A lysine in a short loop marks one edge of the site studied here on the DUF4333 domain-containing protein from Deinococcus. Beside the loop runs a helical surface of mixed hydrophobic and polar character. The binder is a nanobody, numbered sequentially rather than by an antibody scheme. All structures and binding outcomes are computed, and none is measured in an assay.

Target sequence: MTRPHLLLLLPCLLLTACKRGEVSDTDRQQTIQTQAIRYVQIAQVAAVNAFAEQGQKALPPTPCDDPMFGLKPGRVFTVQSCTLRTDDRGQATVAATFKEGFAVLGDAQGVRVVPEGDLPPLN

Starting nanobody: QVQLVETGGGLVQAGGSLRLSCAASGRPLSHLAMAWFRQAPGTEREFVALINLFEDAYYADSVKGRFVISRDNDKNMAYLQMNSLKSEDTAIYYCGAALKPNPPVEGLEKRVDYWGQGTQVTVSS

The predicted pose of the binder on its target:
Amino acid sequence: MTRPHLLLLLPCLLLTACKRGEVSDTDRQQTIQTQAIRYVQIAQVAAVNAFAEQGQKALPPTPCDDPMFGLKPGRVFTVQSCTLRTDDRGQATVAATFKEGFAVLGDAQGVRVVPEGDLPPLN
Amino acid sequence: QVQLVETGGGLVQAGGSLRLSCAASGRPLSHLAMAWFRQAPGTEREFVALINLFEDAYYADSVKGRFVISRDNDKNMAYLQMNSLKSEDTAIYYCGAALKPNPPVEGLEKRVDYWGQGTQVTVSS
């Protein structure tokens, strides 16, 4: 029942006995973000594959739910916005926001959670 | 440019098991939807199994409950575990790869972008 305040102030590495209730909420957030990252990873792959199929022509900014990509959203997150593009070399960038309160960026550096204000404009 | 090479075919007695392997090169397997098809003499090539990028697996009715498709992305390998084999499973088995992450099973053969050369499976009575 009690929330160990230290979970919010210290890495869980130092508090192996974190309270289940608060760890469960943190675990749920991590699960949601991990699945959203996987979704954006697959969207990035879909963009690269579409670039190759269309004769290696750069994709303009395109919604991720365009049927050409065949993407399937996860069950634990809700996509608020998702746009992808490629450059002339086929490098894919994906910028997505989620109703659960975070954003995910996929680019040449990889796929990671970012503040929404850090998403690059793709148009 | 993806190349696929099947291995693991051979002669097996009815009721036996066999595991087919498909080695991919040219792209990470994690970027590909992987499928198995088979063709017996005098027939059209038919769908056997599909595993998409979301790890959903689909099977032809004739093999459900007996065959299992899987992948090991670290080894760049896809597999078809075939159990309780029957003489009607005798065929050349082909590994296929599709660039679309979640291709529909209906019409999948025409959506496969890369094919392996095939491996013979023969089930004796």

Initially, R27 and H31 of the nanobody's CDR1 meet target N49 and V45, respectively. In CDR2, L53 and F54 cover target I42, while D56 forms a salt bridge with the loop lysine, K72. In CDR3, L99 lies against target N49 and E53, and P101 against I42 and A46. Each mutant is built on the baseline, the best design up to that point.

The predicted affinity of the R27Y mutant comes out ahead of the starting design's. Arginine hydrogen-bonds to target N49; tyrosine keeps that bond and also rests against the asparagine, while binder L53 gains contact with target V45. A rigid ring with a polar tip seems to suit this partly polar surface. R27Y enters the baseline.

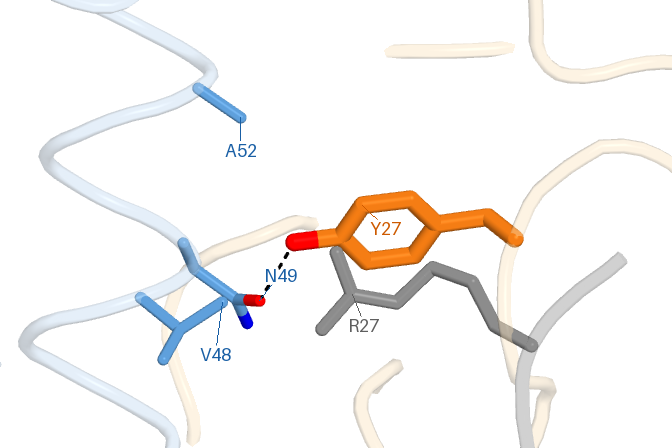
R27Y beside target V48, N49 and A52, with the old side chain gray, the new one orange and target residues blue. Throughout, dashed lines are the polar contacts of just the one model drawn; the text goes by what most predictions agree on, which may be fewer bonds.

Predicted affinity for the L99T mutant goes down sharply. Threonine keeps the backbone hydrogen bond to target N49 and adds a bond to E53, but gives up leucine's packing against them. Binder Y27, H31 and L53 also lose contacts. The new polar bond apparently cannot replace the surface covered by a longer side chain.

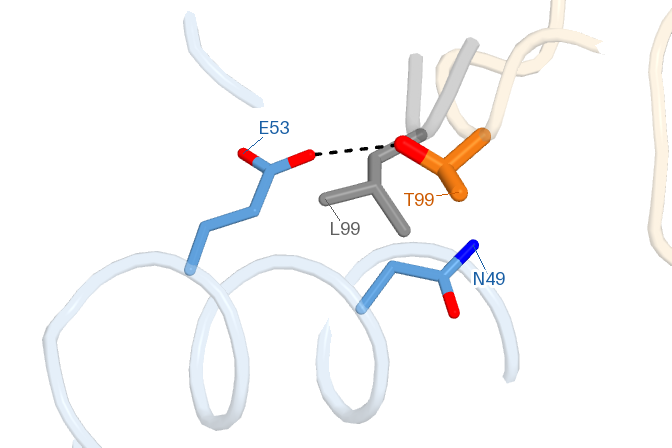
L99T with target N49 and E53.

The modelled binding of the F54W + E106R mutant outperforms the baseline. Tryptophan occupies the same patch as phenylalanine, formed by target I42, L71 and K72, and binder N102 now reaches K72. CDR3 position 106 has no persistent target contact with either side chain. Both changes are carried forward, although this comparison cannot divide the credit.

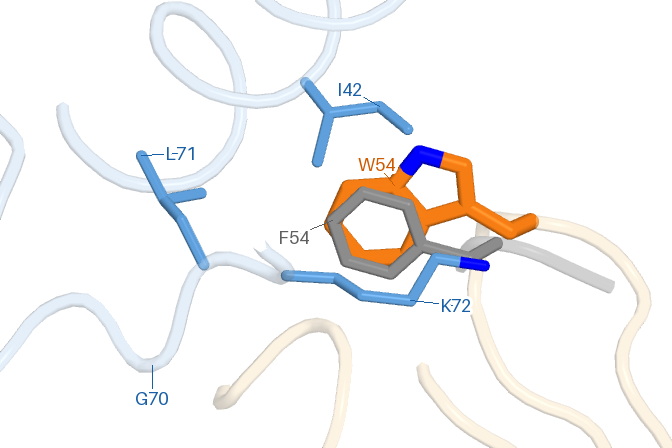
F54W with target I42, G70, L71 and K72.

With the reversion W54F, affinity will probably decrease. Phenylalanine still touches target I42, L71 and K72, and even adds a backbone hydrogen bond to R38. Because binder R106 remains, this mutant isolates a benefit of tryptophan, plausibly its broader ring surface. The contribution of E106R remains unknown.

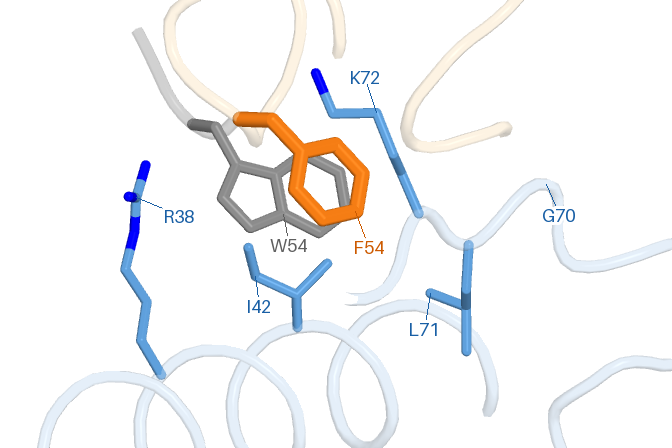
W54F with target R38, I42, G70, L71 and K72.

After N102Q, the computed affinity is lower. Both amides lie against target K72, so lengthening this CDR3 side chain brings no new partner. The contacts do not explain the loss.

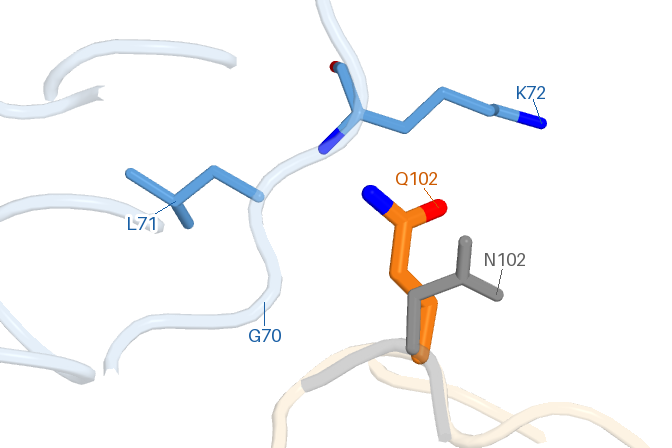
N102Q with target G70, L71 and K72.

All told, the D56L mutant is predicted to bind much more weakly. Aspartate pairs with the positive charge of target K72, whereas leucine only grazes the lysine, and binder P101 loses contact with target A46. Removal of the salt bridge is the likely cause.

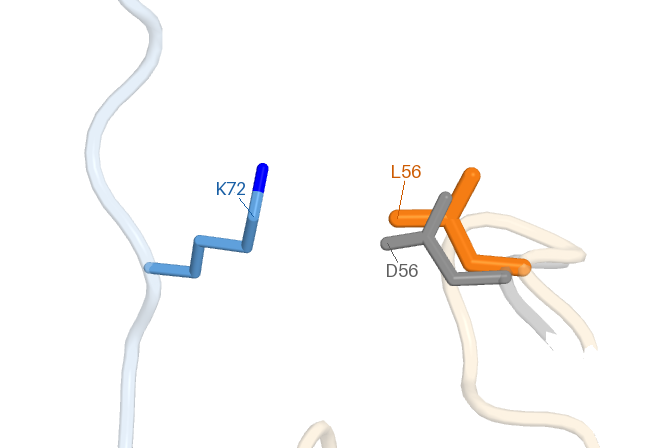
D56L with target K72.

Set against the baseline, the expected affinity of the L99M mutant comes out ahead. Methionine preserves leucine's backbone bond to target N49 and its packing against N49 and E53. The partners are unchanged, so a closer fit by the flexible, unbranched chain is only a possibility. L99M is retained.

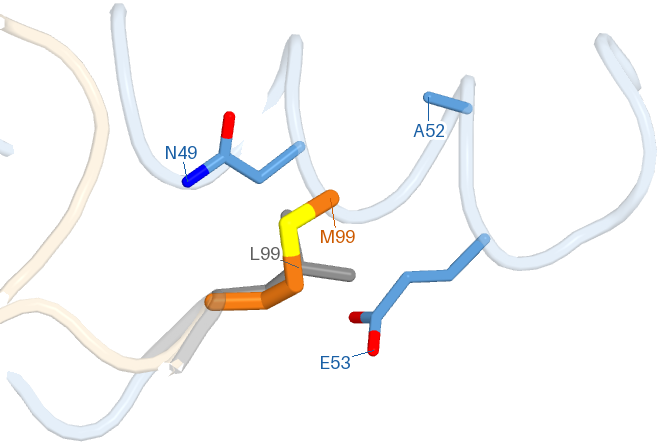
L99M with target N49, A52 and E53.

Predicted affinity for the Y27S mutant falls steeply. In the baseline, tyrosine hydrogen-bonds to target N49 and covers N49 and A52; serine makes no lasting contact. Binder L53 also loses target V45, and binder K100 loses M68. Serine has a hydroxyl too, but presumably lacks the reach to use it here.

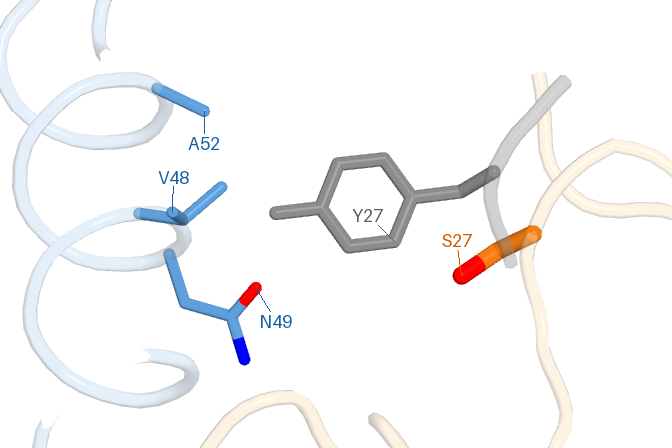
Y27S with target V48, N49 and A52.

In modelled binding, the M99F + N102F mutant underperforms the baseline by a wide margin. F99 keeps methionine's contacts, while F102 spreads from target K72 onto I42 and L71, the patch occupied by binder W54. The tryptophan trades its packing against L71 and K72 for contact with target Y39 and a hydrogen bond to the K72 backbone, and binder D56 loses its salt bridge. Competition between the rings is plausible, but neither change is tested alone.

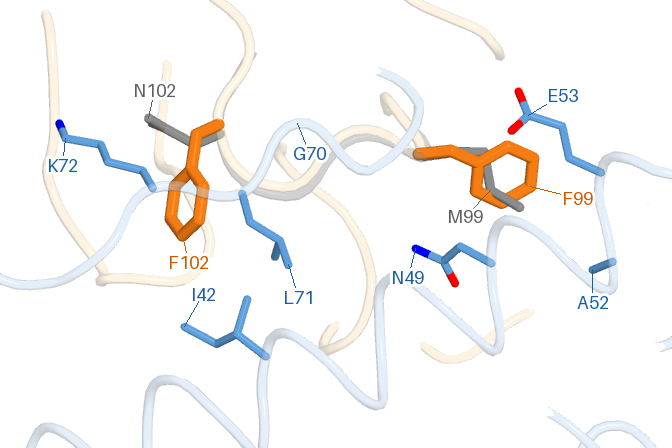
M99F + N102F with target I42, N49, A52, E53, G70, L71 and K72.

In the event of Y27G + D56E, affinity will probably decrease greatly. Glycine loses tyrosine's hold on target N49 and A52, whereas glutamate maintains the salt bridge to K72. The result with Y27S points to the missing ring, though a cost from the longer acid cannot be excluded.

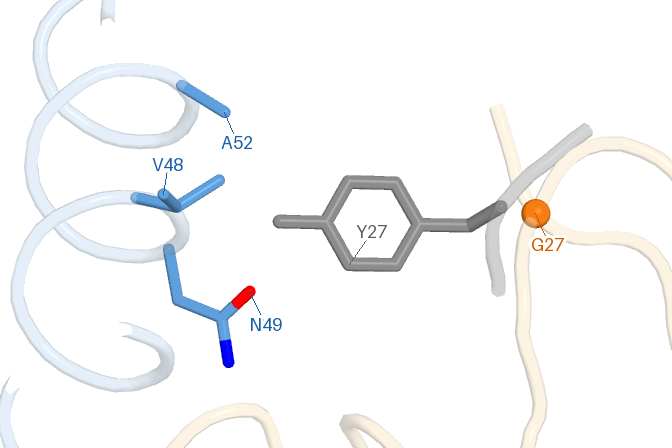
Y27G with target V48, N49 and A52.

After L53G, the predicted affinity is far lower. Leucine covers the hydrophobic helical residues I42 and V45 of the target. The glycine mutant cannot be placed reliably, so its contacts are unknown, but removing the side chain would be expected to leave that surface uncovered and loosen CDR2.

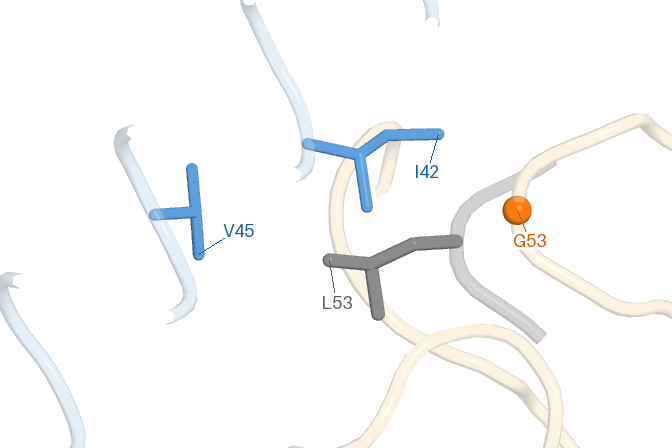
L53G with target I42 and V45.

Overall, the W54Y mutant is expected to bind more weakly. Tyrosine keeps contact with target I42 and K72 and hydrogen-bonds to the K72 backbone, but no longer covers L71. Binder K100 and N102 also lose their contacts with target M68 and K72, respectively. As with phenylalanine, a smaller ring seems to fill this patch less well.

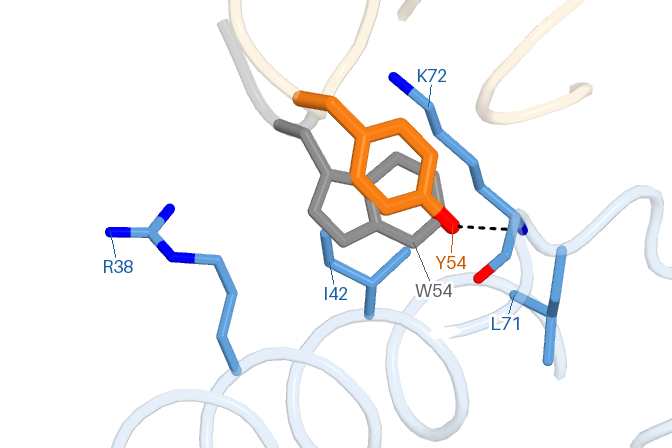
W54Y with target R38, I42, L71 and K72.

The computed affinity of N102Q, now tested alongside M99, comes out behind the baseline. Glutamine again touches only target K72, as asparagine does, and this time binder K100 loses contact with target M68. The longer amide is thus disfavored in both backgrounds.

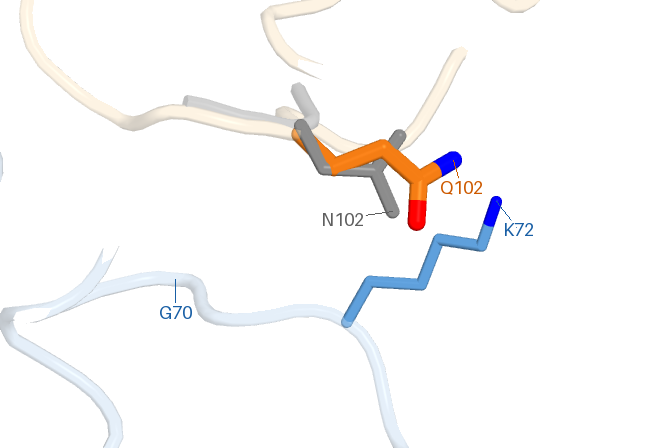
N102Q with target G70 and K72.

Predicted affinity for the Y27L + P101W mutant drops markedly. The changes remove the tyrosine bonded to target N49 and replace a compact proline, seated against target I42 and A46, with the bulkiest side chain. No dependable binding arrangement emerges. Lost hydrogen bonding, crowding or an altered CDR3 shape could each be responsible.

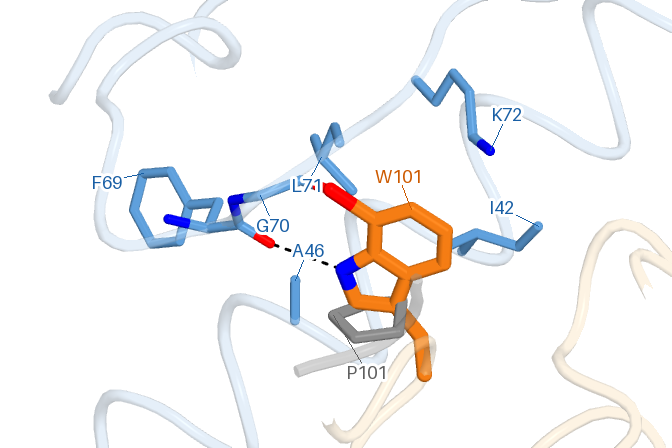
P101W with target I42, A46, F69, G70, L71 and K72.

The N102Y mutant surpasses the baseline in modelled binding. Where asparagine touches only target K72, tyrosine lies along L71, K72 and P73, and its backbone hydrogen-bonds to that of G70. The ring probably gains by covering the loop's nonpolar surface. Unlike F102 in the earlier double mutant, it stays off I42, and binder W54 and D56 keep their partners. N102Y joins the baseline.

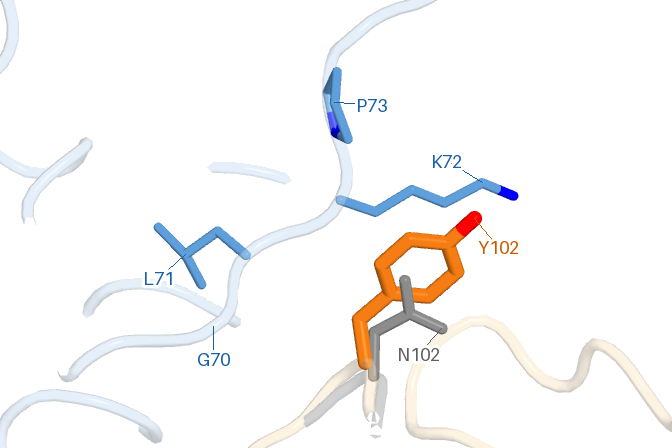
N102Y with target G70, L71, K72 and P73.

With L53Y, affinity is expected to decrease substantially. Leucine sits against target I42 and V45 with its backbone bonded to R38, whereas the tyrosine mutant's placement is uncertain. Taken with L53G, this suggests a space that needs filling but cannot accept a large ring with a polar tip.

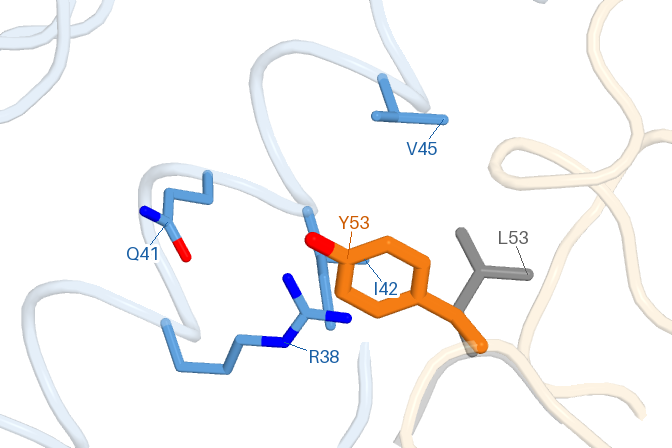
L53Y, laid onto the earlier design's pose, with target R38, Q41, I42 and V45.

After K100Q + Y102H, the predicted affinity is about the same. In CDR3, glutamine exchanges lysine's hydrogen bond to the target M68 backbone for one to the P67 backbone, and also touches G70. Histidine keeps the backbone bond to G70 and contact with K72, but loses L71 and P73. The changes may offset each other or each matter little, and neither is adopted.

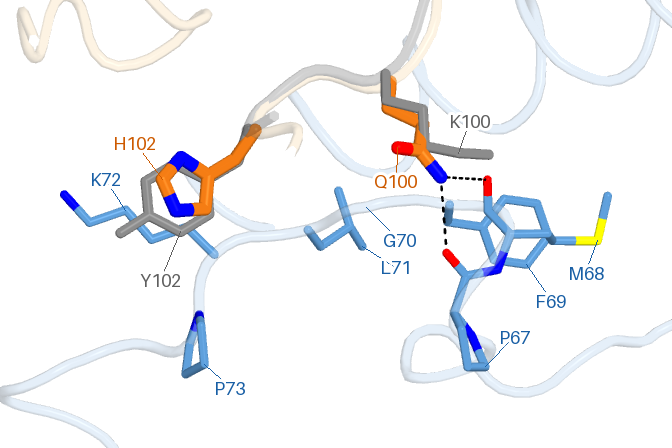
K100Q + Y102H with target P67, M68, F69, G70, L71, K72 and P73.

The best design overall carries R27Y + F54W + L99M + N102Y + E106R. It is predicted to bind far more strongly than the starting nanobody, with a confidently modelled interface.

Final nanobody: QVQLVETGGGLVQAGGSLRLSCAASGYPLSHLAMAWFRQAPGTEREFVALINLWEDAYYADSVKGRFVISRDNDKNMAYLQMNSLKSEDTAIYYCGAAMKPYPPVRGLEKRVDYWGQGTQVTVSS

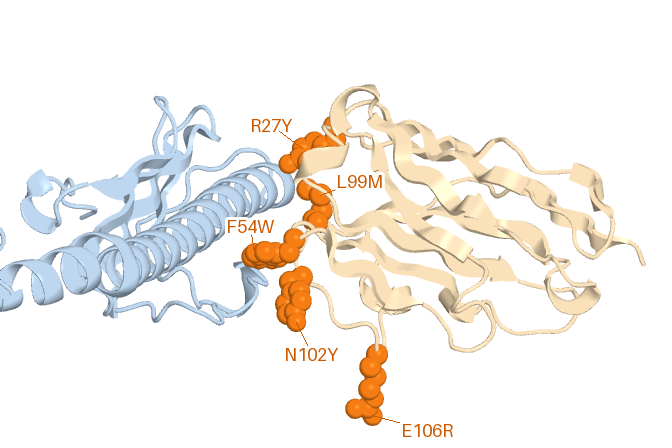
The final complex, with the target pale blue, the binder pale orange and side chains that differ from the start as orange spheres.

The predictions favor a binder that covers the target's helical surface and adjoining loop together. Around target N49, they prefer tyrosine at binder position 27, which offers both reach and hydrogen bonding, and a long, flexible nonpolar residue at 99, with methionine ahead of leucine. Around target I42, they favor medium-sized leucine at 53 and the broad ring of tryptophan at 54. Along the loop, they favor an acid at 56 to pair with target K72 and tyrosine at 102, where histidine also serves when accompanied by Q100. Binder H31, K100 and P101 supply further contacts, but are never varied alone.

The predictions argue against very small residues at 27, threonine at 99, glycine or tyrosine at 53, smaller rings at 54, leucine at 56 and glutamine at 102. Added bulk at 101, or phenylalanine at both 99 and 102, is suspect, though only on the evidence of double mutants. On this surface, a new hydrogen bond does not appear to compensate for lost side-chain packing.